# Reworking a minibinder against Hexamita inflata U2 small nuclear ribonucleoprotein B

Target sequence, possibly a single domain of the protein: MSTNTAYLKNLPMNVKANELKELLMCIAEQYGPVIEIVVKRNNRSTQAFVTFASFKDLDAFLAQKTIEIDDNVVIIERSKANSSVVKV

Starting minibinder, 91 residues: NPLSPAEARRARERVERQIRRDEQAFNQLIAHFENGEISPEYLERALRRFSVLEKRMRKRKDKGAVPDDAADRFLRMIDFLKSEIRRILAQ

Predicted starting complex, target first:
């Protein structure tokens, strides 16, 4: 039970969460099939979690390190997994 | 209000990086398809996804948030990728 999830930071605050989901789906699916996208927002930040069906596709997405959405440089990191899961 | 020269340069650089990423991702998408790892229906959905990206870039161009030449290069790239998907699906 491991997850192929990327964590995204610095998403635009002036774009509605549903629109961000659509844009992120469009971008992420270029790398391979996406299982789920969750957008989390508070008063100061917008973050997202993008889960891929394949580790290979997650790794290709992570290799970008950043993507651009409008004028924001969105940072892509590997989401923290259960401590027993190690990636090579 | 119009972009300063520095803002225009940075916007061009962001668009150029996006073009390179989308072309690279497209190559991976086609490789997945050729290996049988994704369906023709999944590849067809990519046309709709590219249309979403196209529409957003047109809005940004119309608002002056991106220099016209950079936006047009992105839009030409998207048109090319869509035409390639259509060609592949027609086989």
């Amino acid at each position: 039970m491991s997850t192929n999830t990327a964590y995204l930071k610095n998403l635009p605050m002036n774009v509605k969460a549903n629109e961000l989901k659509e844009l992120l789906m469009c971008i992420a699916e270029q790398y391979g099939p996406v299982i789920e996208i969750v957008v989390k927002r508070n008063n100061r930040s917008t973050q997202a979690f993008v889960t891929f069906a394949s580790f290979k596709d997650l790794d290709a997405f992570l290799a970008q390190k950043t993507i651009e959405i409008d004028d924001n440089v969105v940072i892509i990191e590997r989401s923290k997994a259960n401590s027993s899961v190690v990636k090579v | 209000n119009p972009l300063s020269p520095a803002e225009a340069r940075r916007a061009r650089e962001r668009v150029e990086r996006q073009i390179r990423r989308d072309e690279q991702a497209f190559n991976q998408l086609i490789a997945h398809f050729e290996n049988g790892e994704i369906s023709p229906e999944y590849l067809e959905r990519a046309l709709r996804r590219f249309s979403v990206l196209e529409k957003r870039m047109r809005k940004r161009k119309d608002k002056g948030a991106v220099p016209d030449d950079a936006a047009d290069r992105f839009l030409r790239m998207i048109d090319f990728l869509k035409s390639e998907i259509r060609r592949i699906l027609a086989q």

The site on U2 small nuclear ribonucleoprotein B is largely acidic. A target helix carries E22 and E29 around the nonpolar L23 and C26, while a strand and the following loop present E68, D70 and D71. In the starting design, binder helix 2 lies along that helix, and arginines on helix 1 reach toward E68 and D71.

All structures and binding outcomes here are computed, not measured. Each trial is compared with the template, meaning the best design so far, and every change is made on the binder.

## The acidic strand and loop

Trial 1 is R21→F on helix 1. The arginine rests against target Q64, hydrogen bonds to T66 and forms a salt bridge with E68. The variant is predicted to bind far worse, and the template stays. No reliable placement on the target emerges, so the new contacts are unknown. Phenylalanine offers neither charge nor side-chain hydrogen bonds, which probably matters beside this polar strand.

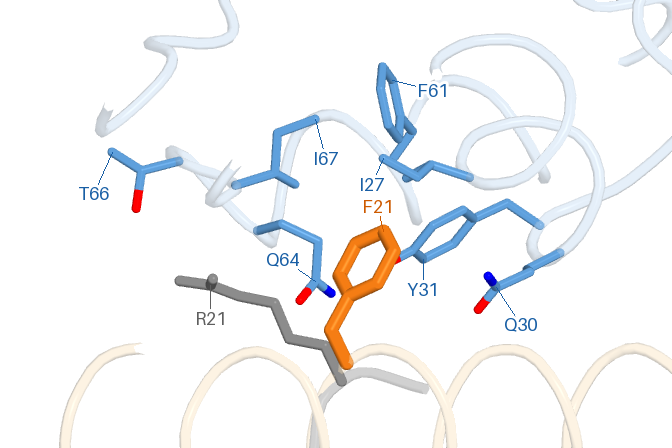
R21→F with the variant overlaid on the template's pose, showing the old side chain in gray, the new one in orange, and target residues including Y31, Q64 and T66 in blue. These views use one predicted model apiece and draw its polar contacts as dashes; a bond that most other predictions lack is treated as absent in the text.

Trial 2 makes R56→H on helix 2, where the arginine touches target L23 and pairs with D70. The modelled interaction gets stronger, and this becomes the template. The histidine nestles against target V15, L23 and D70 and hydrogen bonds to E19 and D70. The binder also shifts: its K59 gains a salt bridge to target E19, while its R14, A25 and Y42 give up some contact. A compact ring with polar nitrogens seems to suit a spot that is part greasy and part acidic.

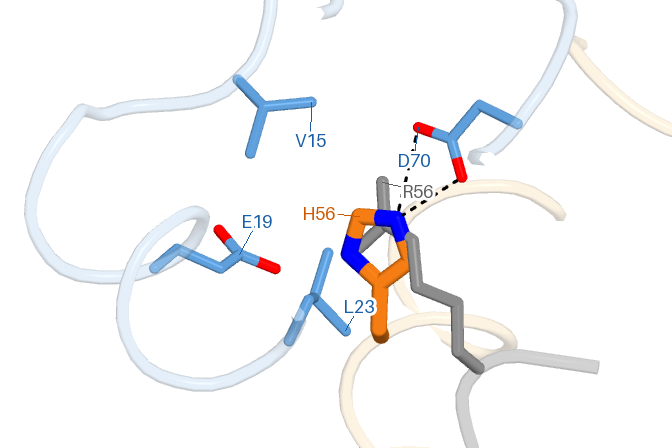
R56→H beside target V15, E19, L23 and D70.

## Helix 2 and the loop before it

Trial 3 tries R49→L, replacing an arginine that now leans on target C26. It underperforms in silico and is dropped. Leucine touches target M25 and C26, and the binder moves, with its A25, Y42 and L53 picking up contacts. Those gains do not explain the result, though removing a positive charge near target E29 may contribute.

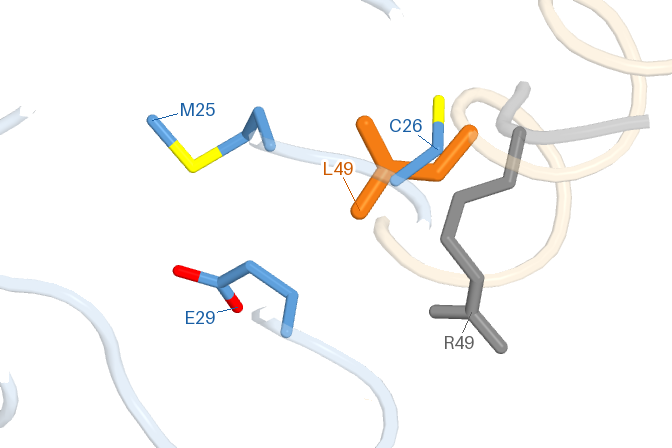
R49→L with target M25, C26 and E29.

Trial 4 is H56→N. The histidine sits against target V15 and L23 and hydrogen bonds to E19 and D70. Predicted binding is far worse, so H56 stays. The variant has no dependable pose to inspect. Asparagine can hydrogen bond too, which suggests that the ring's reach and packing surface matter.

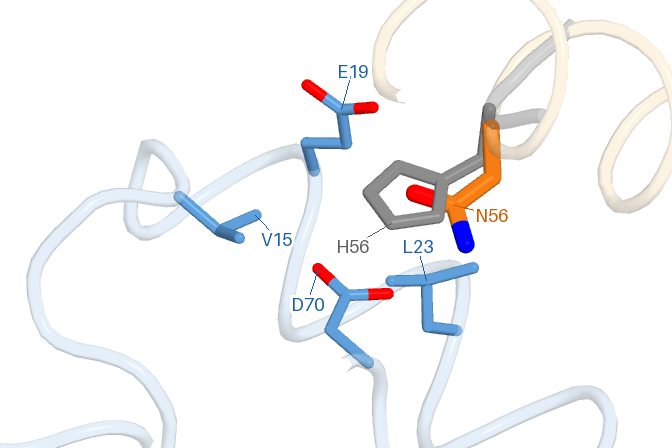
H56→N, overlaid on the template's pose, near target V15, E19, L23 and D70.

Trial 5 makes S39→G in the loop between helices 1 and 2, where serine has no lasting contact with the target. The variant outperforms the template in silico, and G39 is carried forward alongside H56. Glycine makes no lasting contact either, so the interface offers no explanation. Its backbone freedom might ease the turn between the helices.

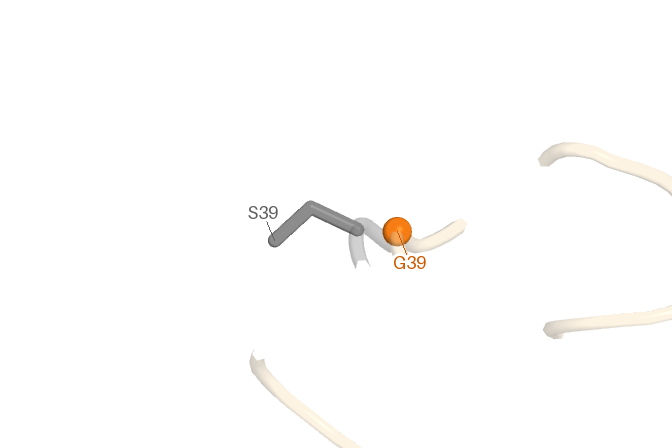
S39→G, with no target residue close enough to draw.

## The face of the target helix

Trial 6 combines R21→K, V52→G and K59→R. In the template, R21 pairs with target E68, V52 rests on target E22 and C26, and K59 pairs with target E19. The modelled interaction gets much weaker, and the set is discarded. K21 loses hold of the target and G52 only grazes target L23 and C26, although R59 bridges to both E19 and E22. Binder R60 also loses its salt bridge to target D71. Shorter reach at 21 and lost packing at 52 are plausible causes, but they cannot be separated here.

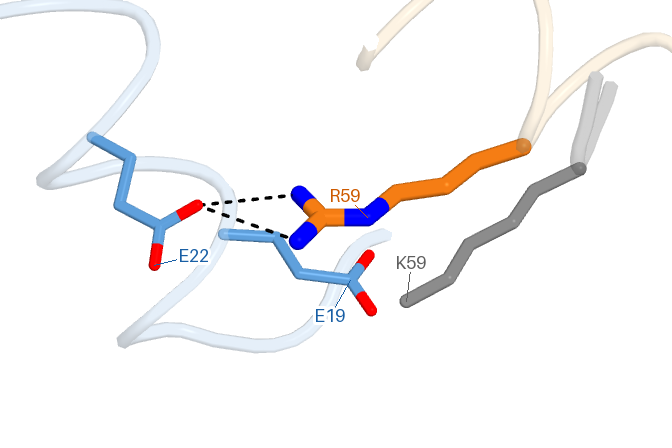
K59→R, one of the combined changes, beside target E19 and E22.

Trial 7 applies R49→L to the template carrying G39, in which the arginine touches target C26 and Q30. The variant underperforms by a wide margin in silico and is not kept. Leucine lies against target M25, C26 and E29 instead of Q30. Binder R45 gains a salt bridge to target E29, while binder K55 loses its own to E22. In these surroundings, leucine's packing apparently does not repay what is lost.

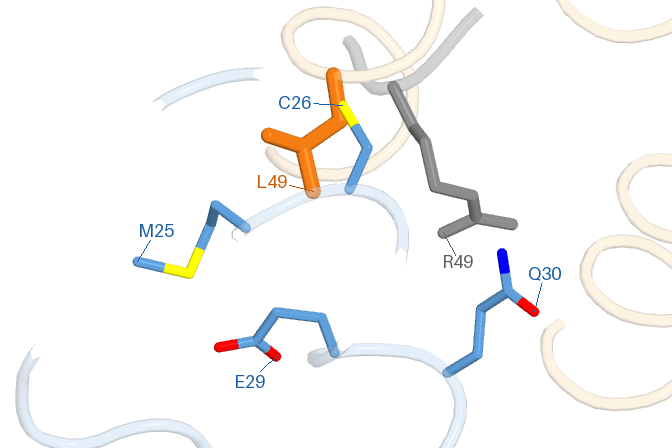
R49→L among target M25, C26, E29 and Q30.

Trial 8 brings together R17→Y, R49→P and K55→L. R17 and K55 form salt bridges with target E68 and E22 respectively, and R49 contacts target C26 and Q30. This design is predicted to bind far worse, leaving the template in place. In a shifted pose, Y17 only brushes the target around E68, P49 touches target C26, and L55 has no steady partner. Binder R21 also lets go of target E68. Removing three positive charges and putting proline inside a helix could each do harm.

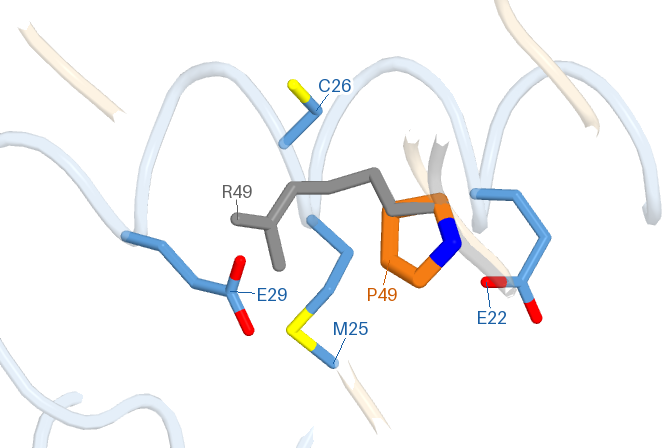
R49→P, with the old binder overlaid on the new pose, near target E22, M25, C26 and E29.

Trial 9 is V52→K, at the valine seated on target E22 and C26. The modelled interaction weakens, so valine stays. Lysine touches target E22 without forming a salt bridge and no longer meets C26. The salt bridges from binder R21 and K55 disappear as well. Even on an acidic target, this position seems to need nonpolar packing more than charge.

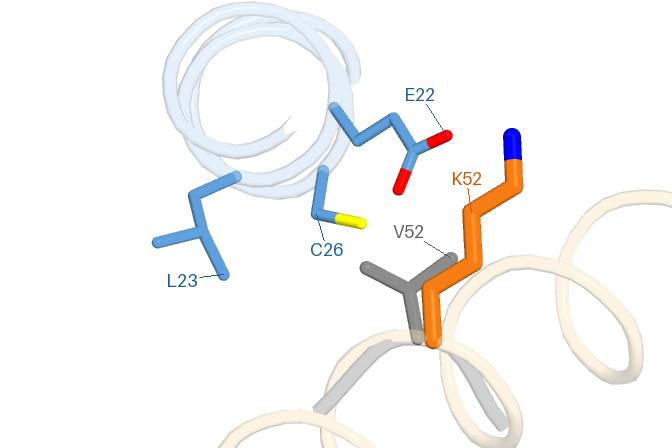
V52→K facing target E22, L23 and C26.

## Positions across the three binder helices

Trial 10 groups R14→Y, A25→S and V52→I. R14 forms a salt bridge with target D71, A25 just reaches target Q30, and V52 sits on target E22 and C26. The combination underperforms in silico and is set aside. Y14 lies against target E68 and D70 and hydrogen bonds to the D70 backbone, while S25 and I52 keep their predecessors' contacts. The salt bridges from binder positions 14 and 21 are gone, a likely cost, though no single change can be blamed.

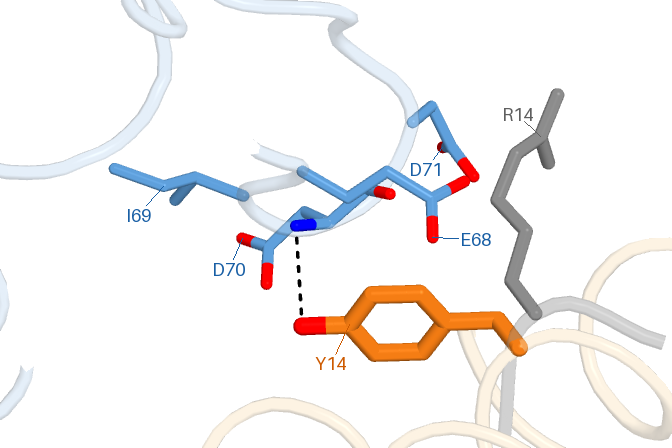
R14→Y alongside target E68, I69, D70 and D71.

Trial 11 makes I88→L on helix 3, at a residue with no persistent target contact. Predicted binding is essentially unchanged, and the template keeps I88. Leucine does not engage the target either, as expected for a conservative swap outside the interface.

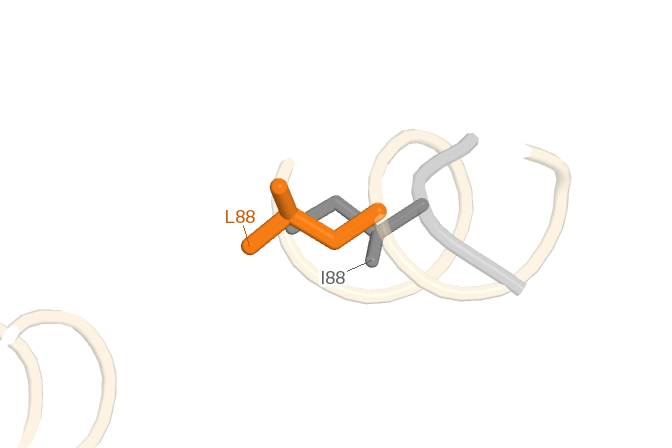
I88→L, with no target residue within drawing distance.

Trial 12 tests V52→Y, replacing the valine that meets target E22 and C26. The variant is predicted to bind far worse and is dropped. It cannot be placed on the target with confidence. A large aromatic ring is probably too bulky for the gap between the two helices.

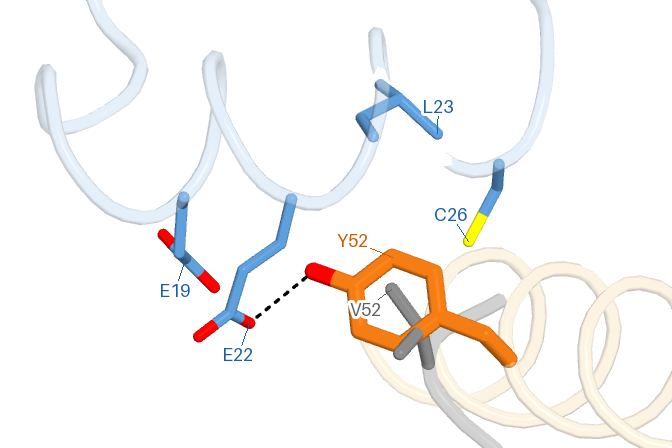
V52→Y with target E19, E22, L23 and C26.

## The helix 1 arginines and the patch around target Q30

Trial 13 is R14→N. The arginine lies against target D71 and forms a salt bridge with it. The modelled interaction gets much weaker, so R14 remains. Asparagine still hydrogen bonds to target D71, but the packing and charge pairing are lost. Because this change stands alone, it is good evidence that a long, positive side chain is favored here.

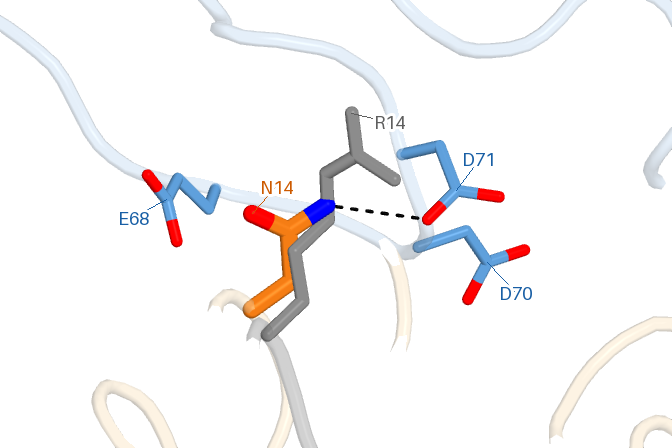
R14→N near target E68, D70 and D71.

Trial 14 combines R14→M, R45→Y and R49→M. R14 pairs with target D71, R45 skims target E29, and R49 rests on target C26 and Q30. The design is predicted to bind worse and is not adopted. The binder shifts, putting M14 against target E68, D71 and V73, Y45 against E29, and M49 against C26 and E29. The added packing seems not to cover the salt bridges lost from binder R14 and K55.

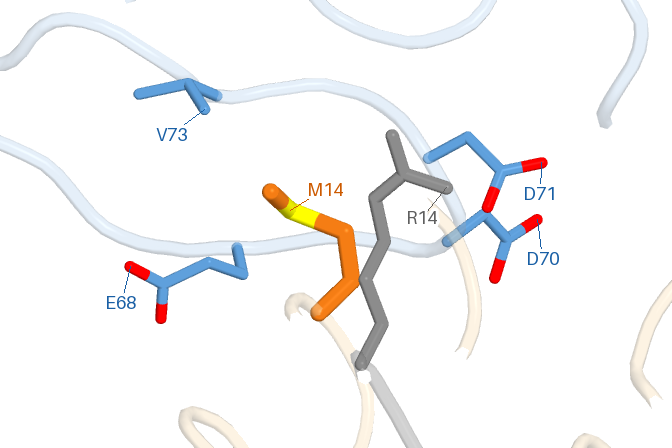
R14→M beside target E68, D70, D71 and V73.

Trial 15 makes R21→M, at the arginine paired with target E68. It underperforms in silico, and the template holds. Methionine is long and flexible but finds no stable contact. Together with the phenylalanine result, this points to a need for arginine's charged, hydrogen-bonding tip.

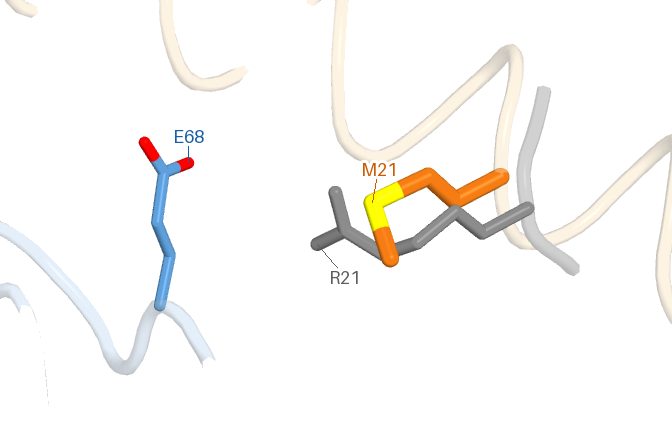
R21→M opposite target E68.

Trial 16 joins H32→Q, Y42→R and R49→L. Neither H32 nor Y42 holds a steady contact in the template, while R49 touches target C26 and Q30. The variant outperforms the template in silico and replaces it. Q32 stays clear of the target, R42 hydrogen bonds to target Q30, and L49 settles against target C26, I27 and Q30. Binder R45 now engages target E29 and Q30, and binder R48 forms a salt bridge with E29, although H56 loses touch with target L23.

On its own, R49→L weakened predicted binding twice, with leucine touching target M25 rather than I27. Here the accompanying changes may seat it differently while nearby arginines take care of target E29 and Q30. The gain belongs to the combination.

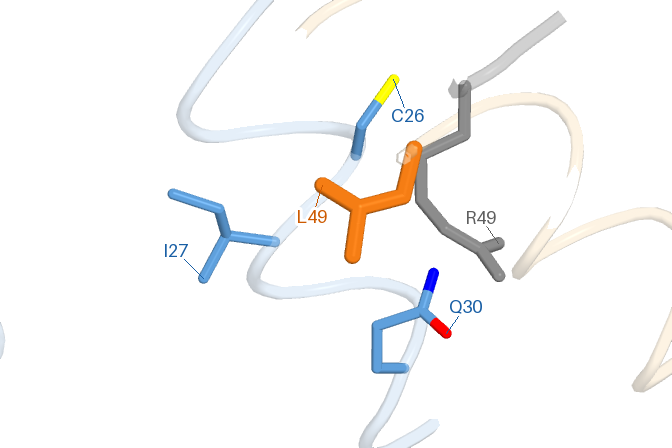
R49→L, made together with H32→Q and Y42→R, against target C26, I27 and Q30.

## The whole interface

The best design is the one from trial 16. It carries H32→Q, S39→G, Y42→R, R49→L and R56→H, and is predicted to bind far better than the start, with a confidently modelled interface.

Final sequence: NPLSPAEARRARERVERQIRRDEQAFNQLIAQFENGEIGPERLERALRLFSVLEKHMRKRKDKGAVPDDAADRFLRMIDFLKSEIRRILAQ

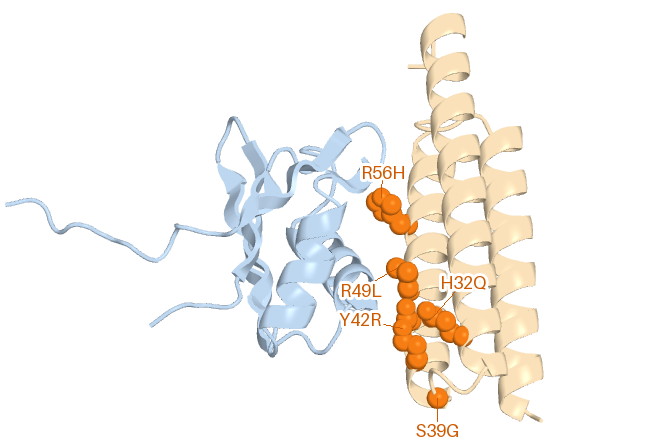
The final complex, with the target in pale blue, the binder in pale orange, and side chains that differ from the start as orange spheres.

The predictions favor a binder that surrounds a small nonpolar center with long, positive side chains. On helix 1, that means R14 for target D71, and R17 and R21 for target E68. On helix 2, R48, K55 and K59 pair with target E29, E22 and E19 respectively, and R60 with D70 and D71. Among these, single changes support the arginines at 14 and 21 most directly.

At the center, the models favor a compact nonpolar residue such as valine at 52, over target L23 and C26, and histidine at 56, between target V15 and D70. Leucine at 49 is favored only in the design that also has R42 and Q32. Glycine is preferred to serine at 39, for reasons the contacts do not reveal.

The predictions argue against neutralizing 14 or 21, placing lysine or a bulky ring at 52, and shrinking 56 to asparagine. Proline within helix 2 is probably also worth avoiding, though it appears only alongside other changes.